# Tuning an antibody Fv against a Bacteroidota toxin

The target is a toxin from Bacteroidota, possibly one domain of it: MVSYKFTKEAILDLSEIWNYTIETWSEKQADKYYGLIINECNLLAKSPELGRSYFEVYPGLFGQKIAKHIIFYRRLDHSTIEIARILHEIRDLNNELNPTKQ

The starting Fv, numbered sequentially along each chain: VH: QVQLVQSGAEVKKPGASVKVSCRASGYNFRNQVYSWVRQAPGQGLEWMGWIFLIFRYTDYSQKLQGRVTMTTDTSTNTVYMELRTLQSDDTAVYYCARYEIGTSSSDRFIGLYVWGQGTTVTVSS VL: DVVMTQSPLSLPVTLGQPASISCRSSQSLVDSDGDNDLNWFQQGPGQSPRRLIYKASNRASGVPDRFSGSGSGTDFTLKISRVEAEDVGVYYCMQDLQLPFTFGGGTKVEIK

Here is the predicted structure of the unmutated complex.
């Protein structure tokens, strides 16, 4: 069985994306964008090698771009991935992945 | 203010199932996370799992995996917890509770902000 | 799973006197923002739990200022500066750093 799980942080990222999309466009667009993200999570669970390596940020971390976001994940075992974060590729990436850069 | 109103008490035989409902009043039902927490008589609180309503994403405690299902009906602003194959040690008060998910980067998450009144489930032979 | 240990299990108190409850976690509760993901709840007799403290030291809305939380990492304390009659009940700590979320075993506060 192949599957994915969200971390608490990834759930919060999803909530922010949905709220932003609702406020900026519409509920219909928010549902569509959510569908894109979830479909990509399912694809990555089946084929975790599709993402690029982000090992320079964190050992074992992978990332997959979807629309304006990157789904960050790691393998828990040979049948399960953990979605660690879902960050905006420009706005969030510089702040969330380099907190000690200051 | 958000209020969580749960279904009434239930008496069940071992091996049966129970489905407890939790109806949310107030705003913004769908973009929220709900947990179920139970409390056996004279015992402490036990987290059972959670559901993120809009994505229908669930994660259950390992102890209950395979016996518990959490679902939602967005048309009635209701979350459900079904516990199957009941045993006597499932006798407890079952609470639903909601998380506060903030939009500010400084207060993104405040756990179990609002609690329902509880639903007593008694499992007896 | 993160194990939460409370002490004492029972705390008989005199009205108007201070009370202190300890909670320890099996691992650090510091999140990526530097906050301690530790909550305190009170459950009065026959009632649902209510939140007192979030992120170790922040009082929830409507909670009297005689309640305070402190601590970091693995060691946390809830203090009641002057116990009142309505403060009886069972107090629980809970971590929400990672799934599954876990509670301490509870501390029963009762008037002598």
């Amino acid at each position: 069985m192949v599957s994915y799980k969200f971390t608490k942080e990834a759930i919060l990222d999803l909530s922010e994306i949905w709220n932003y999309t609702i406020e900026t466009w519409s509920e219909k667009q928010a549902d569509k964008y959510y569908g894109l993200i979830i479909n990509e999570c399912n694809l990555l669970a089946k084929s975790p090698e599709l993402g690029r390596s982000y090992f320079e940020v964190y050992p074992g971390l992978f990332g997959q771009k979807i629309a304006k976001h990157i789904i960050f994940y790691r393998r828990l075992d040979h049948s399960t991935i953990e979605i660690a974060r879902i960050l905006h590729e420009i706005r969030d990436l510089n702040n969330e992945l380099n907190p000690t850069k200051q | 203010q958000v209020q969580l109103v749960q279904s009434g008490a239930e008496v069940k035989k071992p091996g049966a199932s129970v489905k407890v409902s939790c109806r949310a009043s107030g705003y913004n039902f769908r973009n929220q996370v709900y947990s179920w927490v139970r409390q056996a008589p004279g015992q402490g609180l036990e987290w059972m799992g959670w559901i993120f309503l809009i994505f229908r994403y669930t994660d259950y405690s390992q102890k209950l995996q395979g016996r518990v299902t959490m679902t939602t009906d967005t048309s009635t602003n209701t979350v459900y917890m079904e516990l199957r194959t009941l045993q006597s040690d499932d006798t407890a008060v079952y609470y639903c509770a909601r998380y506060e998910i903030g939009t500010s980067s400084s207060d993104r998450f405040i756990g179990l902000y609002v609690w329902g009144q509880g639903t007593t489930v008694t499992v007896s032979s | 799973d993160v194990v939460m240990t409370q002490s004492p299990l029972s705390l008989p108190v005199t009205l108007g006197q201070p009370a202190s409850i300890s909670c320890r976690s099996s691992q650090s509760l510091v999140d990526s923002d530097g906050d301690n993901d530790l909550n305190w709840f009170q459950q009065g007799p026959g009632q649902s739990p209510r939140r007192l403290i979030y992120k170790a030291s922040n009082r929830a809305s409507g909670v009297p200022d005689r309640f305070s939380g402190s601590g970091s990492g693995t060691d946390f304390t809830l203090k009641i500066s002057r116990v009142e009659a309505e403060d009886v009940g069972v107090y629980y700590c809970m971590q929400d750093l990672q799934l599954p979320f876990t509670f301490g075993g509870g501390t029963k506060v009762e008037i002598k």

Nothing here is assayed; all structures and effects on binding are model predictions.

## The aromatic contacts and the heavy-chain loops

In our computational screen, the first step, heavy-chain F52W together with light-chain F101Y, is predicted to weaken binding severely. Heavy-chain F52, in CDR-H2, rests against target I11 and S15, while light-chain F101, in CDR-L3, lies against target K8. The variant cannot be placed reliably on the target, so there are no new contacts to inspect. A bulkier indole might crowd the helix, but this step cannot separate the changes. Neither is kept.

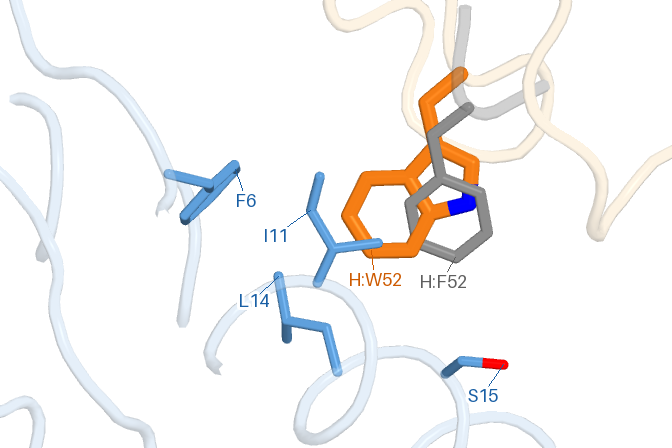
Heavy-chain F52W beside target F6, I11, L14 and S15, with the old side chain gray, the new one orange and target residues blue. Only one of the repeated predictions is pictured each time, with dashes for its possible hydrogen bonds; the text counts only contacts that most of the models share.

With heavy-chain N31K, predicted affinity seems about the same as that of the parent sequence. This CDR-H1 asparagine hydrogen-bonds to target S15 and N19 and sits against S15 and W18. Lysine only grazes N19, while heavy-chain F55 picks up contact with target S15. The contacts don't explain why the loss costs so little. Asparagine stays.

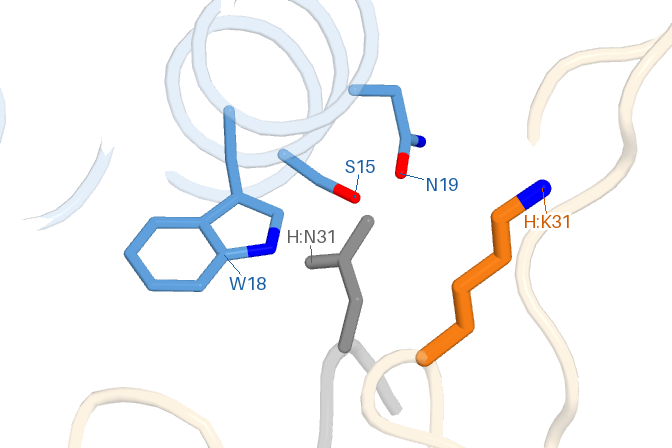
Heavy-chain N31K with target S15, W18 and N19.

Heavy-chain Y57F is worth a look, because it is predicted to impair binding badly. The CDR-H2 tyrosine covers target F6 and I11 and hydrogen-bonds to the backbone of F6. Phenylalanine yields no dependable complex. Since only the hydroxyl is removed, I infer that it helps anchor the loop to the target's strand. Tyrosine stays.

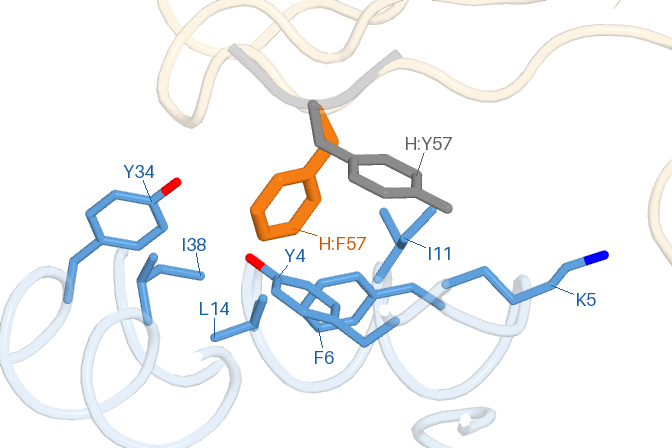
Heavy-chain Y57F amid target Y4, K5, F6, I11, L14, Y34 and I38.

Heavy-chain R108K is expected to lower affinity. In CDR-H3, arginine leans on target L12 and forms salt bridges with D13 and E16, despite the nearby positive charge of target R85. Lysine merely brushes L12 and E16. CDR-H2 contacts also shift, with heavy-chain F55 losing target W18 and its hydrogen bond to Y34. Charge alone looks insufficient, probably because arginine's longer reach and broad guanidinium group span the acids better. The change is dropped.

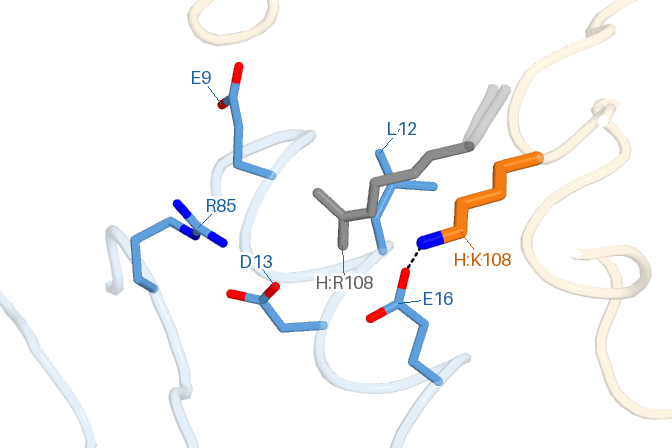
Heavy-chain R108K with target E9, L12, D13, E16 and R85.

## CDR-H2 and the hydrophobic patch

For heavy-chain F55I, the computed call is better. Phenylalanine contacts target L14, W18 and Y34, and its backbone hydrogen-bonds to Y34. Isoleucine gives up that bond and settles among target F6, Y34 and I38. Meanwhile, heavy-chain F52 gains target L14 and heavy-chain I54 gains target Y34. The compact, branched side chain plausibly lets the whole loop fit this greasy patch more closely. F55I joins the parent sequence.

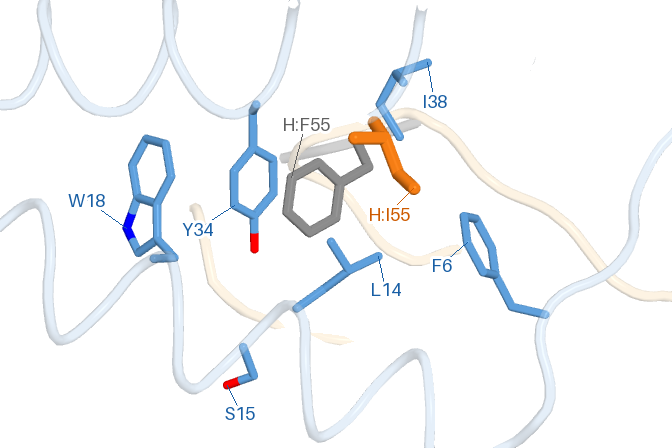
Heavy-chain F55I among target F6, L14, S15, W18, Y34 and I38.

The screen predicts that heavy-chain Y57M weakens binding drastically. Tyrosine now lies across target K5, F6 and I11, still bonded to the F6 backbone. With methionine, no trustworthy binding position emerges. It has neither ring nor hydroxyl, so hydrophobicity alone appears inadequate here, and the change is discarded.

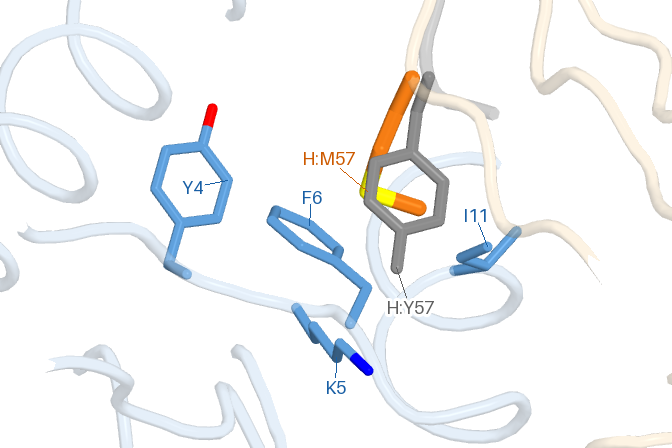
Heavy-chain Y57M near target Y4, K5, F6 and I11.

The heavy-chain F52M variant seemingly has lower modelled affinity than the parent sequence. Phenylalanine and methionine both touch target I11 and L14, so the contacts don't account for the difference. A rigid, flat ring may fill the space better than a flexible chain. Phenylalanine stays.

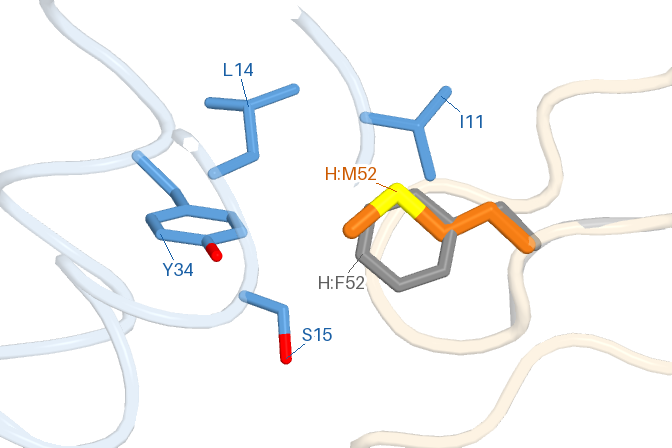
Heavy-chain F52M with target I11, L14, S15 and Y34.

## CDR-H3 and the polar contacts around the patch

Heavy-chain I110M deserves a look, because it is predicted to improve binding. Neither side chain at this CDR-H3 position touches the target consistently in this comparison. What does appear is a salt bridge between light-chain D33 and target K101. An indirect effect on loop shape is possible, but the contacts give no direct explanation. I110M is carried forward.

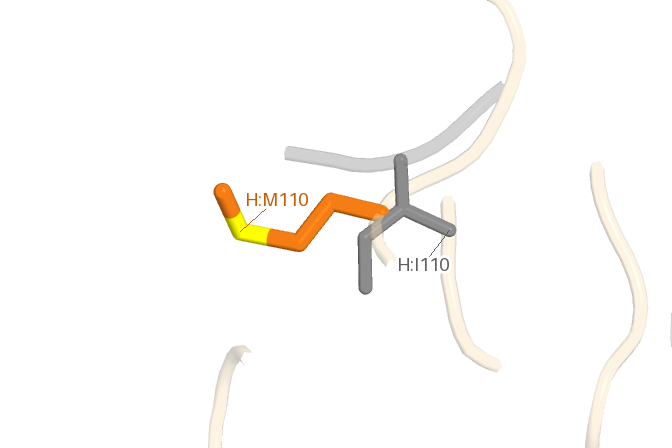
Heavy-chain I110M, with no target residue close enough to be drawn.

Heavy-chain Y57F combined with light-chain D33E is expected to reduce affinity. Phenylalanine lies against target Y4, K5 and F6, but lacks tyrosine's contact with I11 and its bond to the F6 backbone. In CDR-L1, glutamate fails to keep aspartate's salt bridge to target K101. Heavy-chain N31 also loses its bond to the backbone of target S15. The result fits the earlier Y57F step, though either change could contribute here. Both are dropped.

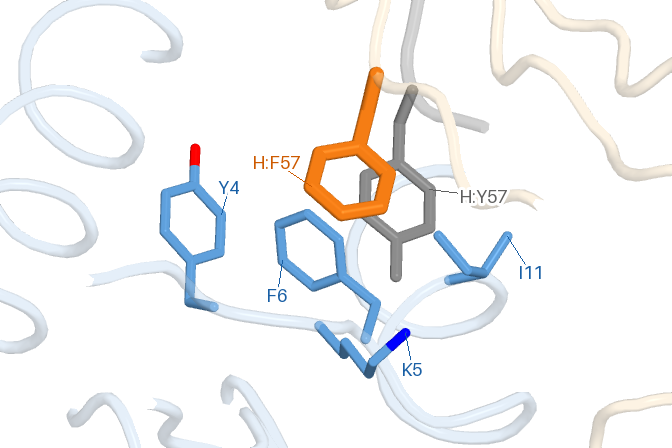
Heavy-chain Y57F beside target Y4, K5, F6 and I11.

For heavy-chain N31K on the current parent sequence, the computed call is far worse. Asparagine bonds to target N19 and to both the side chain and backbone of S15, while resting on S15 and W18. Lysine keeps W18 and a bond to N19 but loses S15, and the bridge from light-chain D33 to target K101 disappears. The same change was neutral earlier, so the short amide's value apparently depends on how the surrounding loops sit. Asparagine is retained.

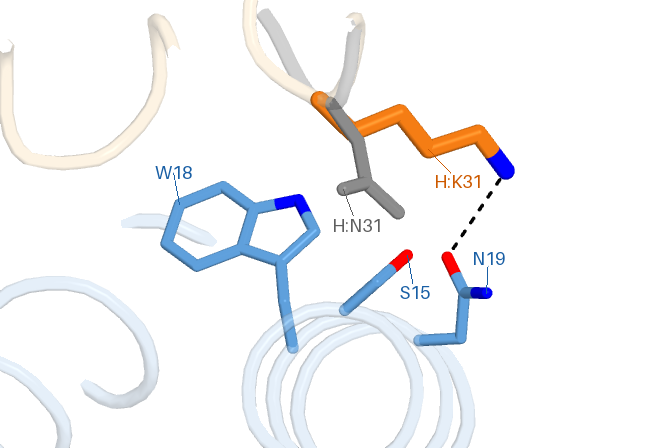
Heavy-chain N31K against target S15, W18 and N19.

In the screen, heavy-chain R30K is predicted to weaken binding. This CDR-H1 arginine lies on target W18 and pairs with target E27 and D31, whereas lysine keeps only E27. Heavy-chain W50 also loses target K8, though heavy-chain F52 gains target S15. A guanidinium group probably suits a spot that offers an aromatic ring beside neighboring acids. Arginine stays.

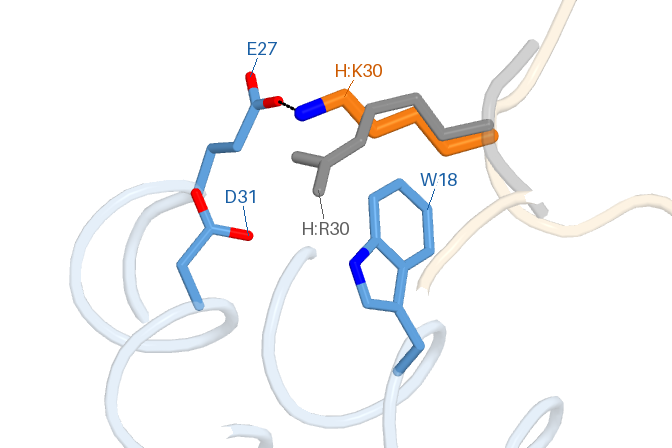
Heavy-chain R30K with target W18, E27 and D31.

## Around target K8, and the CDR-H2 tip

With heavy-chain F109Y, predicted affinity appears higher than that of the parent sequence. The CDR-H3 ring keeps its contacts with target K8 and L12, and tyrosine adds a hydrogen bond to K8. A hydroxyl is a reasonable partner for an exposed lysine, which may explain the gain. F109Y is kept.

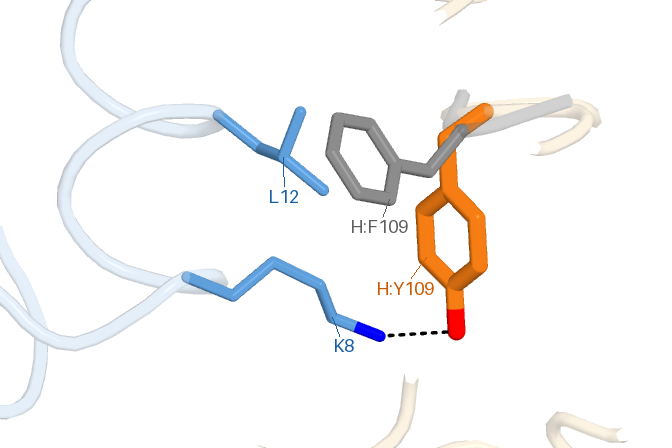
Heavy-chain F109Y with target K8 and L12.

Light-chain F101Y merits a look, because on its own it is predicted to leave binding about where it was. Phenylalanine rests on target K8, but tyrosine hardly reaches it. Heavy-chain Y109 loses K8 too, and heavy-chain F52 loses target Y34. Perhaps in compensation, heavy-chain M110 meets target K8, heavy-chain T103 meets target E16, and heavy-chain R108 pairs with target E9. This casts suspicion on heavy-chain F52W in the first step, although the background differs. The change is not adopted.

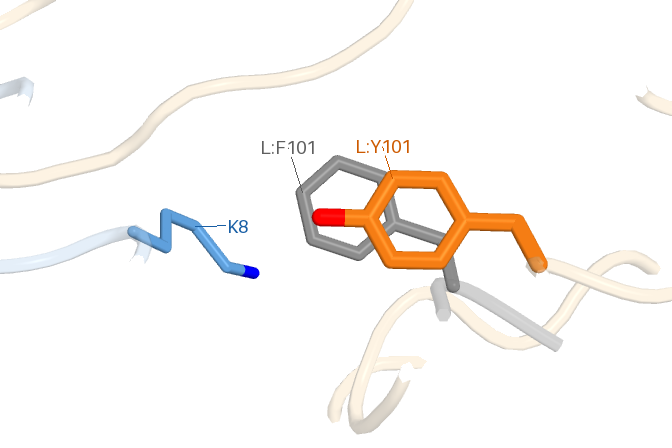
Light-chain F101Y beside target K8.

Heavy-chain I55Q is expected to lower affinity sharply. Isoleucine nests among target F6, Y34 and I38; glutamine keeps only I38 and hydrogen-bonds to target Y4. In CDR-H3, heavy-chain Y109 lets go of target K8 and L12 as heavy-chain M110 takes up target K8, I11 and L12. The new hydrogen bond apparently cannot pay for putting a polar amide in a hydrophobic patch. Isoleucine stays.

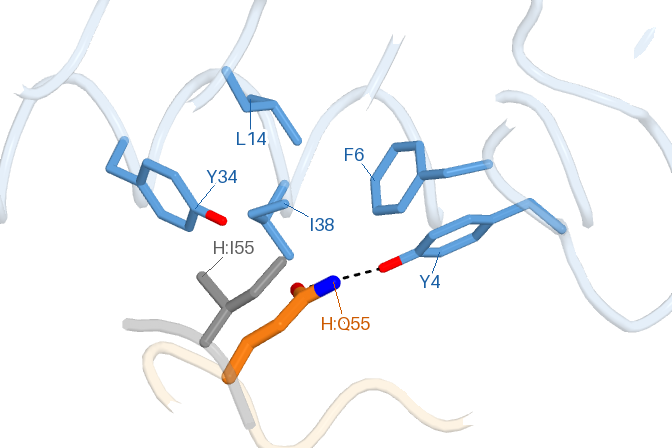
Heavy-chain I55Q among target Y4, F6, L14, Y34 and I38.

For light-chain D31K together with light-chain F101W, the computed call is better. The CDR-L1 aspartate has no lasting target contact, while lysine forms a salt bridge with target E9, despite sitting near positive K8. Tryptophan lies on target K8, as phenylalanine does. On the heavy chain, Y57, D59 and T103 gain contact with target Y4, K5 and E16, respectively. Heavy-chain Y109 loses target K8 and L12, so its hydrogen bond seems dispensable. The new charge pair or the broader ring could help, but neither is tested alone. Both are kept.

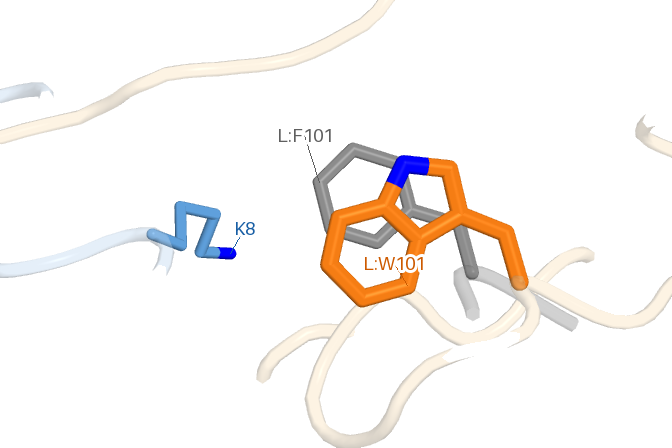
Light-chain F101W beside target K8.

## The whole interface

The best design overall carries heavy-chain F55I, F109Y and I110M, plus light-chain D31K and F101W. It is predicted to bind far better than the start, with a confidently modelled interface.

Its sequence is: VH: QVQLVQSGAEVKKPGASVKVSCRASGYNFRNQVYSWVRQAPGQGLEWMGWIFLIIRYTDYSQKLQGRVTMTTDTSTNTVYMELRTLQSDDTAVYYCARYEIGTSSSDRYMGLYVWGQGTTVTVSS VL: DVVMTQSPLSLPVTLGQPASISCRSSQSLVKSDGDNDLNWFQQGPGQSPRRLIYKASNRASGVPDRFSGSGSGTDFTLKISRVEAEDVGVYYCMQDLQLPWTFGGGTKVEIK

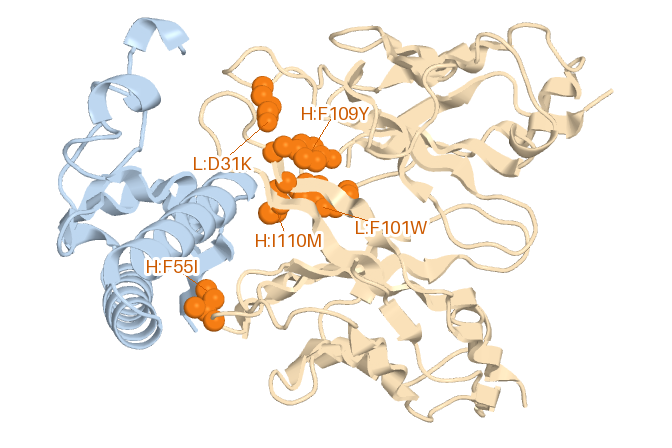
The final complex, with the target pale blue, the binder pale orange and side chains that differ from the start as orange spheres.

The predictions favor a hydrophobic CDR-H2 over target F6, I11, L14, Y34 and I38. That means phenylalanine at heavy-chain 52, a compact branched side chain at 55, and tyrosine at 57 to bond with the target's strand. Around this core, they favor arginine at heavy-chain 30 for target W18, E27 and D31, and at heavy-chain 108 for target E9, D13 and E16. Asparagine at heavy-chain 31 suits target S15 and N19.

Target K8 ends up enclosed by heavy-chain W50 and M110 and light-chain W101, with light-chain D37 and D96 balancing its charge and light-chain K31 pairing with target E9. Tyrosine at heavy-chain 109 and methionine at 110 are each favored, although their contacts shift between models.

On these predictions, avoid lysine at heavy-chain 30, 31 and 108, methionine at 52, a polar amide at 55, and loss of the tyrosine hydroxyl at 57. Recheck even conservative changes whenever the parent sequence changes.